Q: What surface of the target, a BrnT family toxin from Alphaproteobacteria, does this nanobody cover?

A: It lies across a short helical stretch, the loops on either side and some neighbouring strands, where hydrophobic side chains sit among charged ones. Every structure and outcome here is computed, and no binding has been measured.

Q: Here are the sequences, numbered straight along each chain with no antibody scheme.

Target: MGETDDFEWDDDKDAANRAKHGLPLRLGEFIFDGRLRLEPSFPRMVSGEPRYVAMADLAGRVILCVYVWRGRRGRLISVRRAHRSERRVFAQAIEGS

Starting nanobody: QVQLVESGGGLVQAGGSLRLSCAASGSVSKIRSMGWYRQAPGKQRELVAVIYGGTIKIYADSVEGRSTISSDNAKNTVYLQLSSLKPEDTAVYYCNARLKAGYRIGGFEDYWGQGTQVTVSS

Predicted structure:
């Protein structure tokens, strides 16, 4: 179990995320330091648990994070680069705000 | 508040190497990431490399394989090693530090150094 003050993650999922996407789950923590992020109006329900999505520009790359709440901590589920369609949605959200 | 002092720029021949240094002082405990950006004349400032939490490194595609960002946390200093330099790497290189502002998600402040010139001659 990886852990910081505000976030946590499963070590096996972190290894899987690194293998699949080339990024550590902990990178998702830094999305929330960003000035702008995009969330859907309603979280997606997966097995009765709401899952949230956030996107932010990290050093010129739009990074997408899936997370759930565990009390006051966010549990990081996946972290990856946003796809082209997601980058377009993110860019439009930045312009509107 | 953070002050950033860059060093290591200069004139170098193509194929050469340089190491840039950036020392941070002030409220360094609030630093979440440090990195290097560059700006060539007539172009927008672009990422070179950034290190998050002292460990997670992201590089621009144009310098991947030719650059290494590292940190010395005891000295609050980050380094950018550039190798196999090309004339197109000529730019002013700026150090950046991003600090968490406030206690809530989404707060940050960016601090920038004065820049150091890197000139690569052919």
């Amino acid at each position: 179990m990886g852990e910081t003050d505000d976030f946590e993650w499963d070590d096996d999922k972190d290894a899987a995320n690194r293998a699949k996407h080339g990024l550590p789950l902990r990178l998702g923590e830094f999305i929330f330091d960003g000035r702008l992020r995009l969330e859907p109006s309603f979280p997606r329900m997966v097995s009765g648990e709401p899952r949230y999505v956030a996107m932010a520009d990290l050093a010129g790359r739009v990074i997408l994070c899936v997370y759930v709440w565990r009390g006051r901590r966010g549990r990081l589920i996946s972290v990856r680069r946003a796809h082209r369609s997601e980058r377009r949605v993110f860019a439009q959200a930045i312009e509107g705000s | 508040q953070v002050q950033l002092v860059e060093s290591g720029g200069g004139l170098v021949q193509a194929g050469g190497s340089l190491r840039l240094s950036c020392a941070a002082s002030g409220s360094v405990s609030k630093i979440r990431s440090m990195g290097w950006y560059r700006q060539a004349p007539g172009k927008q400032r672009e990422l070179v490399a950034v290190i998050y939490g002292g460990t997670i490194k992201i590089y621009a595609d144009s310098v991947e394989g030719r650059s290494t960002i590292s940190s010395d946390n005891a000295k609050n200093t980050v380094y950018l090693q550039l190798s196999s330099l090309k004339p197109e790497d000529t730019a002013v290189y700026y150090c950046n530090a991003r600090l968490k502002a406030g206690y809530r998600i989404g707060g940050f402040e960016d601090y920038w150094g004065q820049g150091t010139q890197v000139t690569v001659s052919s």

Round 1 makes three mutations in the binder's CDR2: I to R at position 56, I to Y at position 58 and Y to T at position 59. How does it fare?

A: It underperforms the start by a wide margin in silico. The binder's I56 originally rests against target P24, R26 and L27, its I58 against L27 and R61, and its Y59 backbone hydrogen-bonds to target R61. The variant has no reliable pose, and the loss cannot be pinned on one mutation.

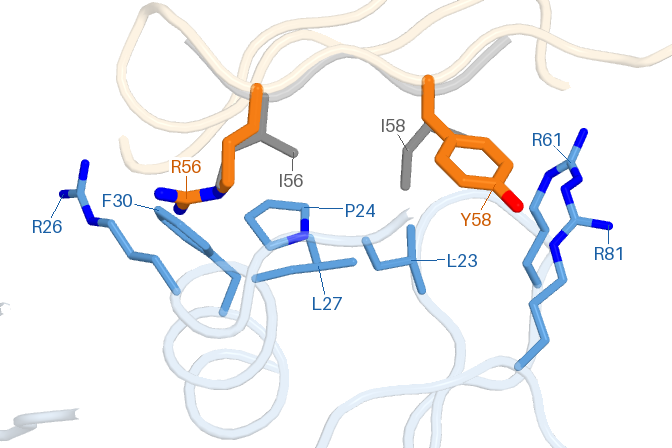
I to R at position 56 and I to Y at position 58, overlaid on the earlier pose near target P24, R26, L27 and R61, with old side chains gray, new ones orange and target residues blue. The close-ups each come from a single predicted structure, whose polar contacts are dashed; the text counts only contacts that most of the models share.

Q: Round 2 changes R to H at position 32, in CDR1. What happens?

A: It ranks lower than the start. The arginine forms salt bridges with target E29 and D33 and lies against F30. Histidine is shorter and mostly neutral, so it may replace those contacts poorly, though its placement is too uncertain to tell.

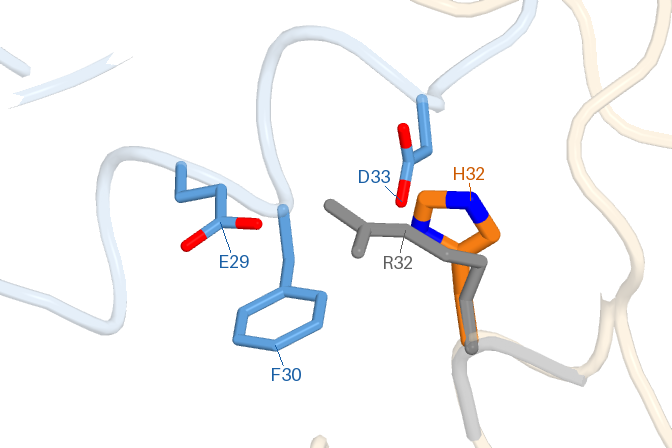
R to H at position 32, overlaid on the earlier pose beside target E29, F30 and D33.

Q: What about round 3, Y to W at position 52, in CDR2?

A: That comes out behind in the prediction. The tyrosine nestles against target L27, F30 and L58 and hydrogen-bonds to the backbone of A59. Tryptophan yields no trustworthy pose, perhaps because it is bulkier and lacks the hydroxyl.

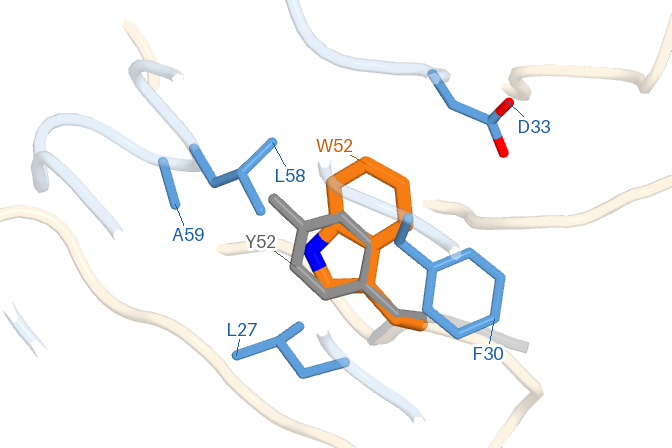
Y to W at position 52, with target L27, F30, L58 and A59.

Q: Round 4 brings F to Y at position 108, in CDR3. Where does it rank?

A: Higher, and it becomes the running best. Phenylalanine contacts target D33, G34 and R35, while tyrosine settles against G34 alone. A hydroxyl might suit this polar loop, but the contacts themselves do not explain the gain.

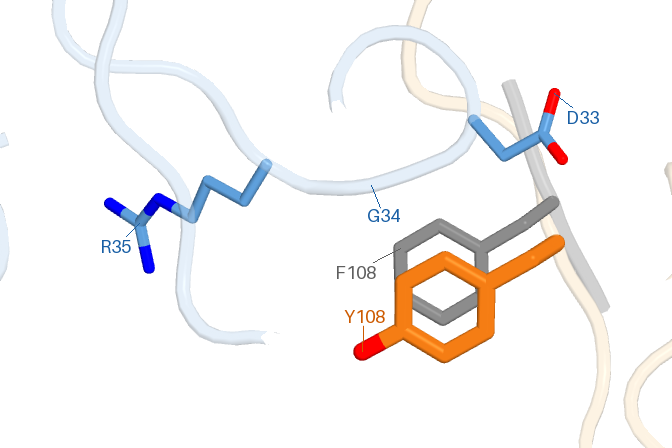
F to Y at position 108, beside target D33, G34 and R35.

Q: With that carried forward, how does round 5 do, with I to V at position 56?

A: It falls far behind the running best in the prediction. The isoleucine touches target P24, R26, L27 and F30, and with valine the complex cannot be placed with confidence. Valine is just one carbon smaller, which suggests that this patch needs close filling.

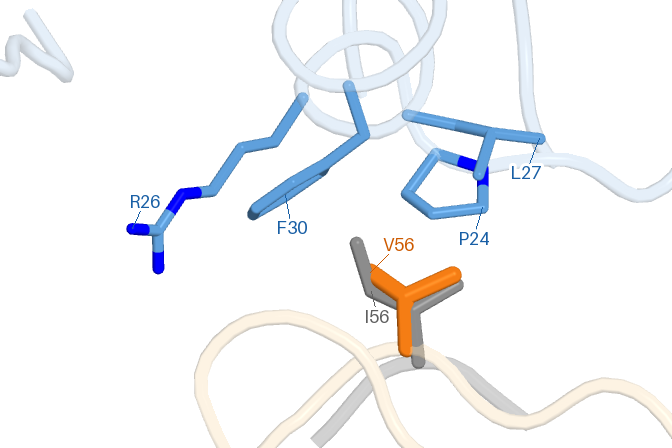
I to V at position 56, with target P24, R26, L27 and F30.

Q: And round 6, Y to L at position 59?

A: It ranks about level and is not kept. The hydrogen bond to target R61 comes from the binder's backbone, so leucine makes it too, which probably explains the tolerance. Elsewhere, binder V50 loses its packing against target A59.

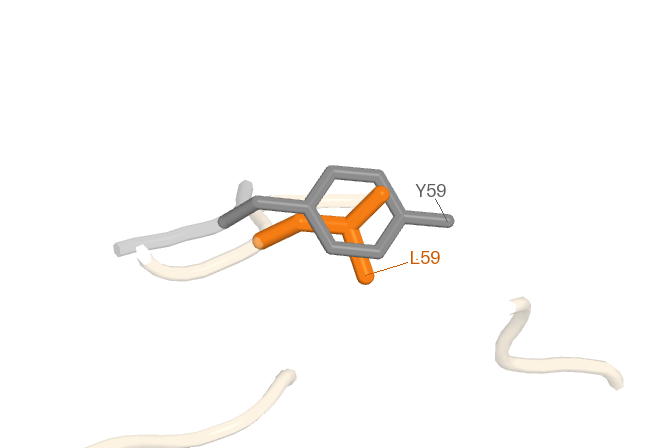
Y to L at position 59, with no target residue near enough to be drawn.

Q: Round 7 changes G to M at position 53, in CDR2. What is the result?

A: It underperforms badly in silico. The glycine only grazes target R26 and F30, and methionine leaves no dependable pose. There may be little room for a side chain, or the loop may need a backbone shape that glycine adopts easily.

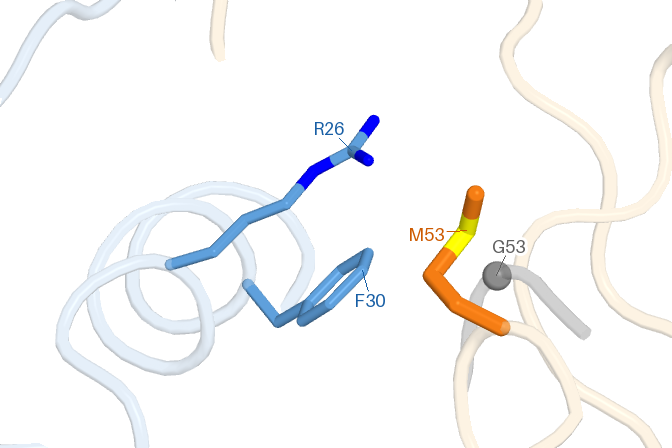
G to M at position 53, near target R26 and F30.

Q: How does I to S at position 56 do in round 8?

A: It ranks far lower, and the pose is unresolved. Small, polar serine probably cannot reproduce isoleucine's hydrophobic contact with target P24, R26, L27 and F30, in keeping with the valine result.

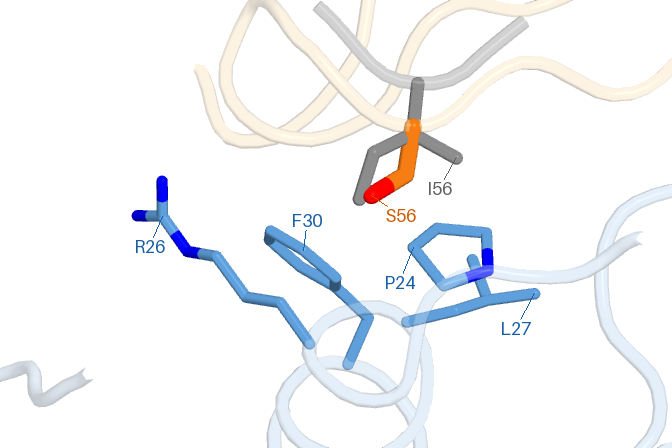
I to S at position 56, with target P24, R26, L27 and F30.

Q: Round 9 has R to K at position 32. What does the prediction say?

A: The variant comes out far behind, without a convincing pose. Lysine keeps the charge that pairs with target E29 and D33, but lacks arginine's broad, flat end. Charge alone is apparently not enough, and the fit against target F30 and D33 may matter.

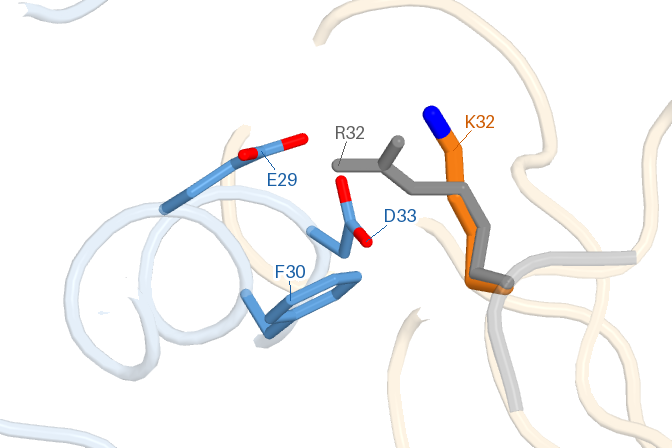
R to K at position 32, overlaid on the earlier pose beside target E29, F30 and D33.

Q: Round 10 is K to P at position 57, in CDR2. How does it compare?

A: It outperforms the running best in silico and takes its place. Neither residue keeps a lasting contact with the target, so contacts offer no explanation. Proline restricts the backbone and might steady the neighbouring binder residues I56 and I58.

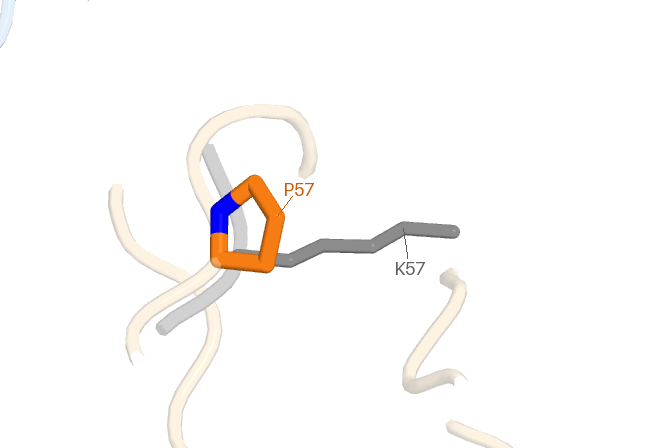
K to P at position 57, with no target residue close enough to appear.

Q: Building on that, round 11 combines G to Y at position 53, I to E at position 56 and Y to R at position 108. What follows?

A: It ranks far lower. Beforehand, binder G53 skims target R26 and F30, I56 sits on P24, R26 and L27, and Y108 here leans on D33. Afterward there is no credible pose. The new charges might seem to complement target R26 and D33, but the combination also adds bulk and removes hydrophobic surface, and these effects cannot be separated.

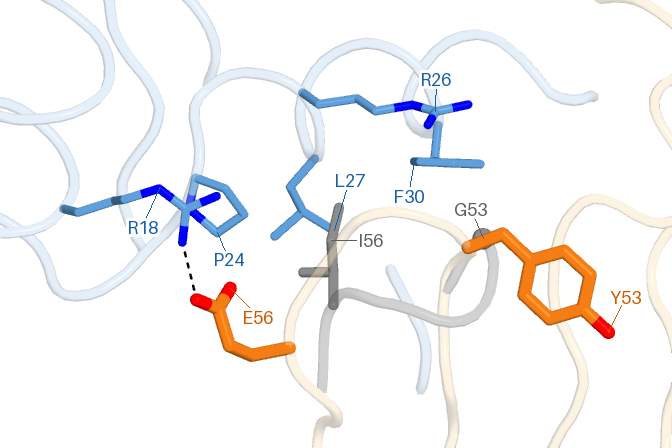
I to E at position 56 and G to Y at position 53, near target P24, R26, L27 and F30.

Q: What does round 12 give, with G to A at position 53?

A: It comes out behind in the prediction. Alanine packs against target F30, which glycine only brushes, yet the added contact brings no net benefit. As with methionine, crowding or a strained loop is a plausible cause.

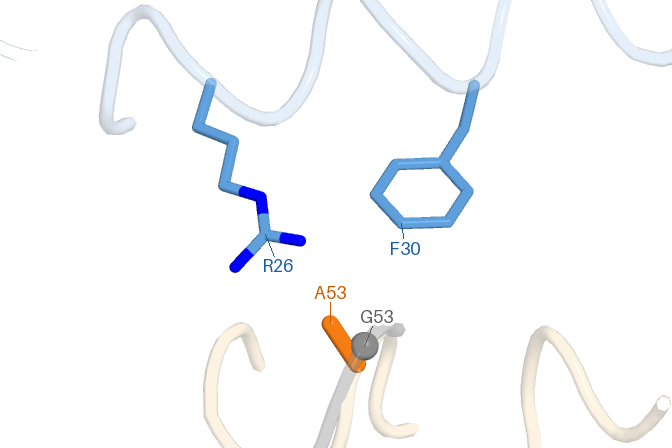
G to A at position 53, beside target R26 and F30.

Q: Round 13 makes T to Y at position 55, also in CDR2. Where does that land?

A: Far lower in the ranking. Both residues make only glancing contact with target R26, but binder R32 now sits close to that same arginine. Repulsion between these positive charges may contribute, although the local contacts explain little.

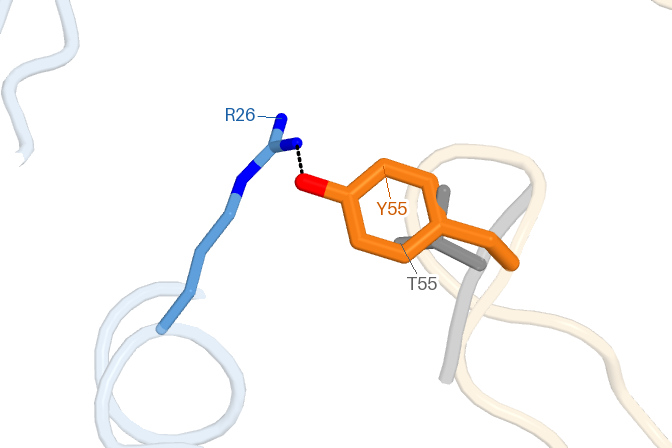
T to Y at position 55, near target R26.

Q: And round 14, I to R at position 56 on its own?

A: It underperforms heavily in silico, with no settled pose. Arginine would bring a positive charge next to target R26, where isoleucine offers a compact nonpolar surface to P24, R26 and L27. This mutation could be enough to account for round 1, though that does not clear its companions there.

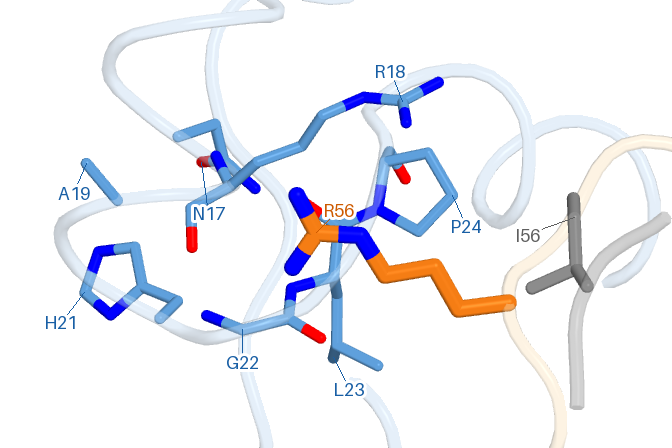
I to R at position 56, overlaid on the earlier pose near target R18, H21, L23 and P24.

Q: Round 15 combines R to Y at position 32, I to M at position 58 and Y to S at position 103, in CDR3. How does it fare?

A: It comes out far ahead in the prediction, and all three mutations enter the running best. Binder Y32 gives up arginine's salt bridges with target E29 and D33 and packs against F30 and D33, so a positive charge is not essential here. Flexible M58 reaches target L27, L58, A59 and R61, where isoleucine in the preceding best rests only on L27. S103 lightly touches target D6, whereas the tyrosine has no persistent contact.

Elsewhere, binder K30 gains a salt bridge with target D5, the G53 backbone hydrogen-bonds to target R26, and binder R98 hydrogen-bonds to the backbone of target D33. Broader packing and these added bonds may explain the gain, but no single mutation can take the credit.

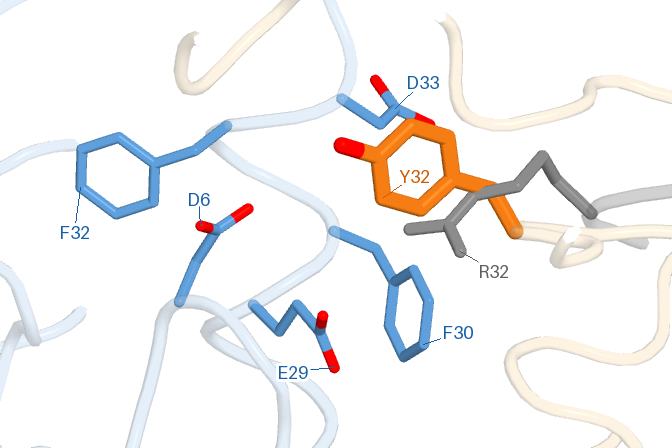
R to Y at position 32, with target D6, E29, F30, F32 and D33.

Q: Round 16 has V to Y at position 50, G to A at position 53 and Y to F at position 108. What is the outcome?

A: It ranks far lower and has no reliable pose. In the running best, binder V50 just reaches target A59, the G53 backbone bonds to R26, and Y108 lies on G34. Alanine at 53 and phenylalanine at 108 each trail in earlier single comparisons, and tyrosine at 50 could add crowding, but their shares are unknown.

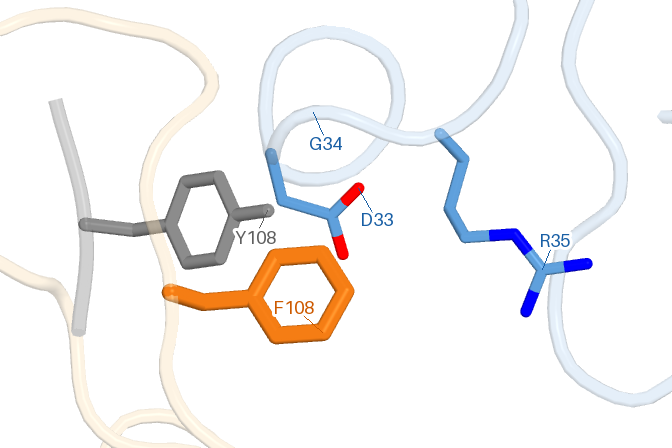
Y to F at position 108, beside target D33, G34 and R35.

Q: Round 17 brings Y to F at position 32, V to G at position 50 and G to E at position 106, in CDR3. How does it compare?

A: It comes out far behind in the prediction. Beforehand, binder Y32 rests on target F30 and D33, V50 grazes A59, and G106 makes a backbone-to-backbone hydrogen bond with target F32. The variant's placement is uncertain. Glutamate might disturb that close backbone approach, but the lost hydroxyl or valine side chain could also be responsible.

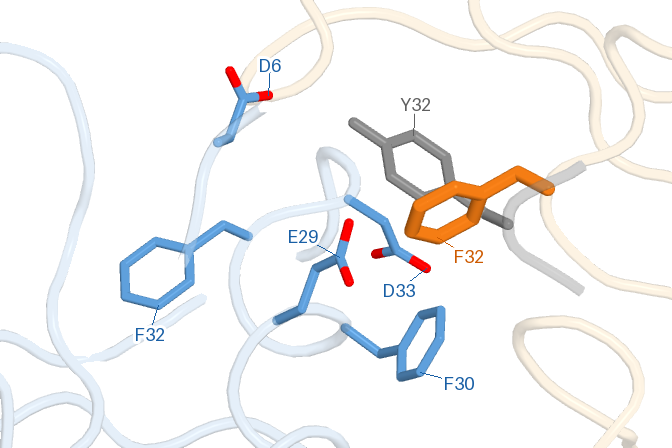
Y to F at position 32, with target D6, E29, F30, F32 and D33.

Q: Which design is best overall?

A: The one from round 15, which far outperforms the start in silico and has a confidently predicted interface. It carries R to Y at position 32, K to P at position 57, I to M at position 58, Y to S at position 103 and F to Y at position 108.

Final nanobody: QVQLVESGGGLVQAGGSLRLSCAASGSVSKIYSMGWYRQAPGKQRELVAVIYGGTIPMYADSVEGRSTISSDNAKNTVYLQLSSLKPEDTAVYYCNARLKAGSRIGGYEDYWGQGTQVTVSS

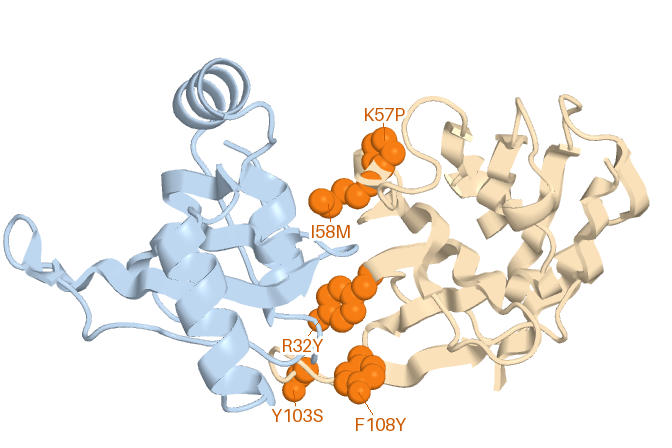
The whole final complex, with the target pale blue, the binder pale orange and side chains that differ from the start as orange spheres.

Q: So what does this target want from a binder?

A: The predictions favor closely fitted hydrophobic and aromatic side chains around target P24, L27, F30 and L58. That means tyrosine at binder position 52 and isoleucine at 56, with glycine at 53 and proline at 57 probably shaping the loop. Tyrosine at 32 and methionine at 58 extend this packing, though they are supported only as a set with serine at 103. Tyrosine is preferred to phenylalanine at 108, beside target G34.

Around this core, the modelled interface pairs binder K30, K100 and R98 with target D5, D6 and D33 respectively, and binder D61 and E64 with target R61. Binder L47 covers target A59, I105 lies against D6, F32 and W69, and the backbones at binder positions 53, 59 and 106 supply hydrogen bonds. Most of these surrounding positions are never varied alone.

The predictions disfavor smaller or charged residues at binder position 56, added side chains at 53, tryptophan at 52, tyrosine at 55, and histidine or lysine at 32. Overall they favor a snug fit on the hydrophobic patch, with complementary charges around its rim.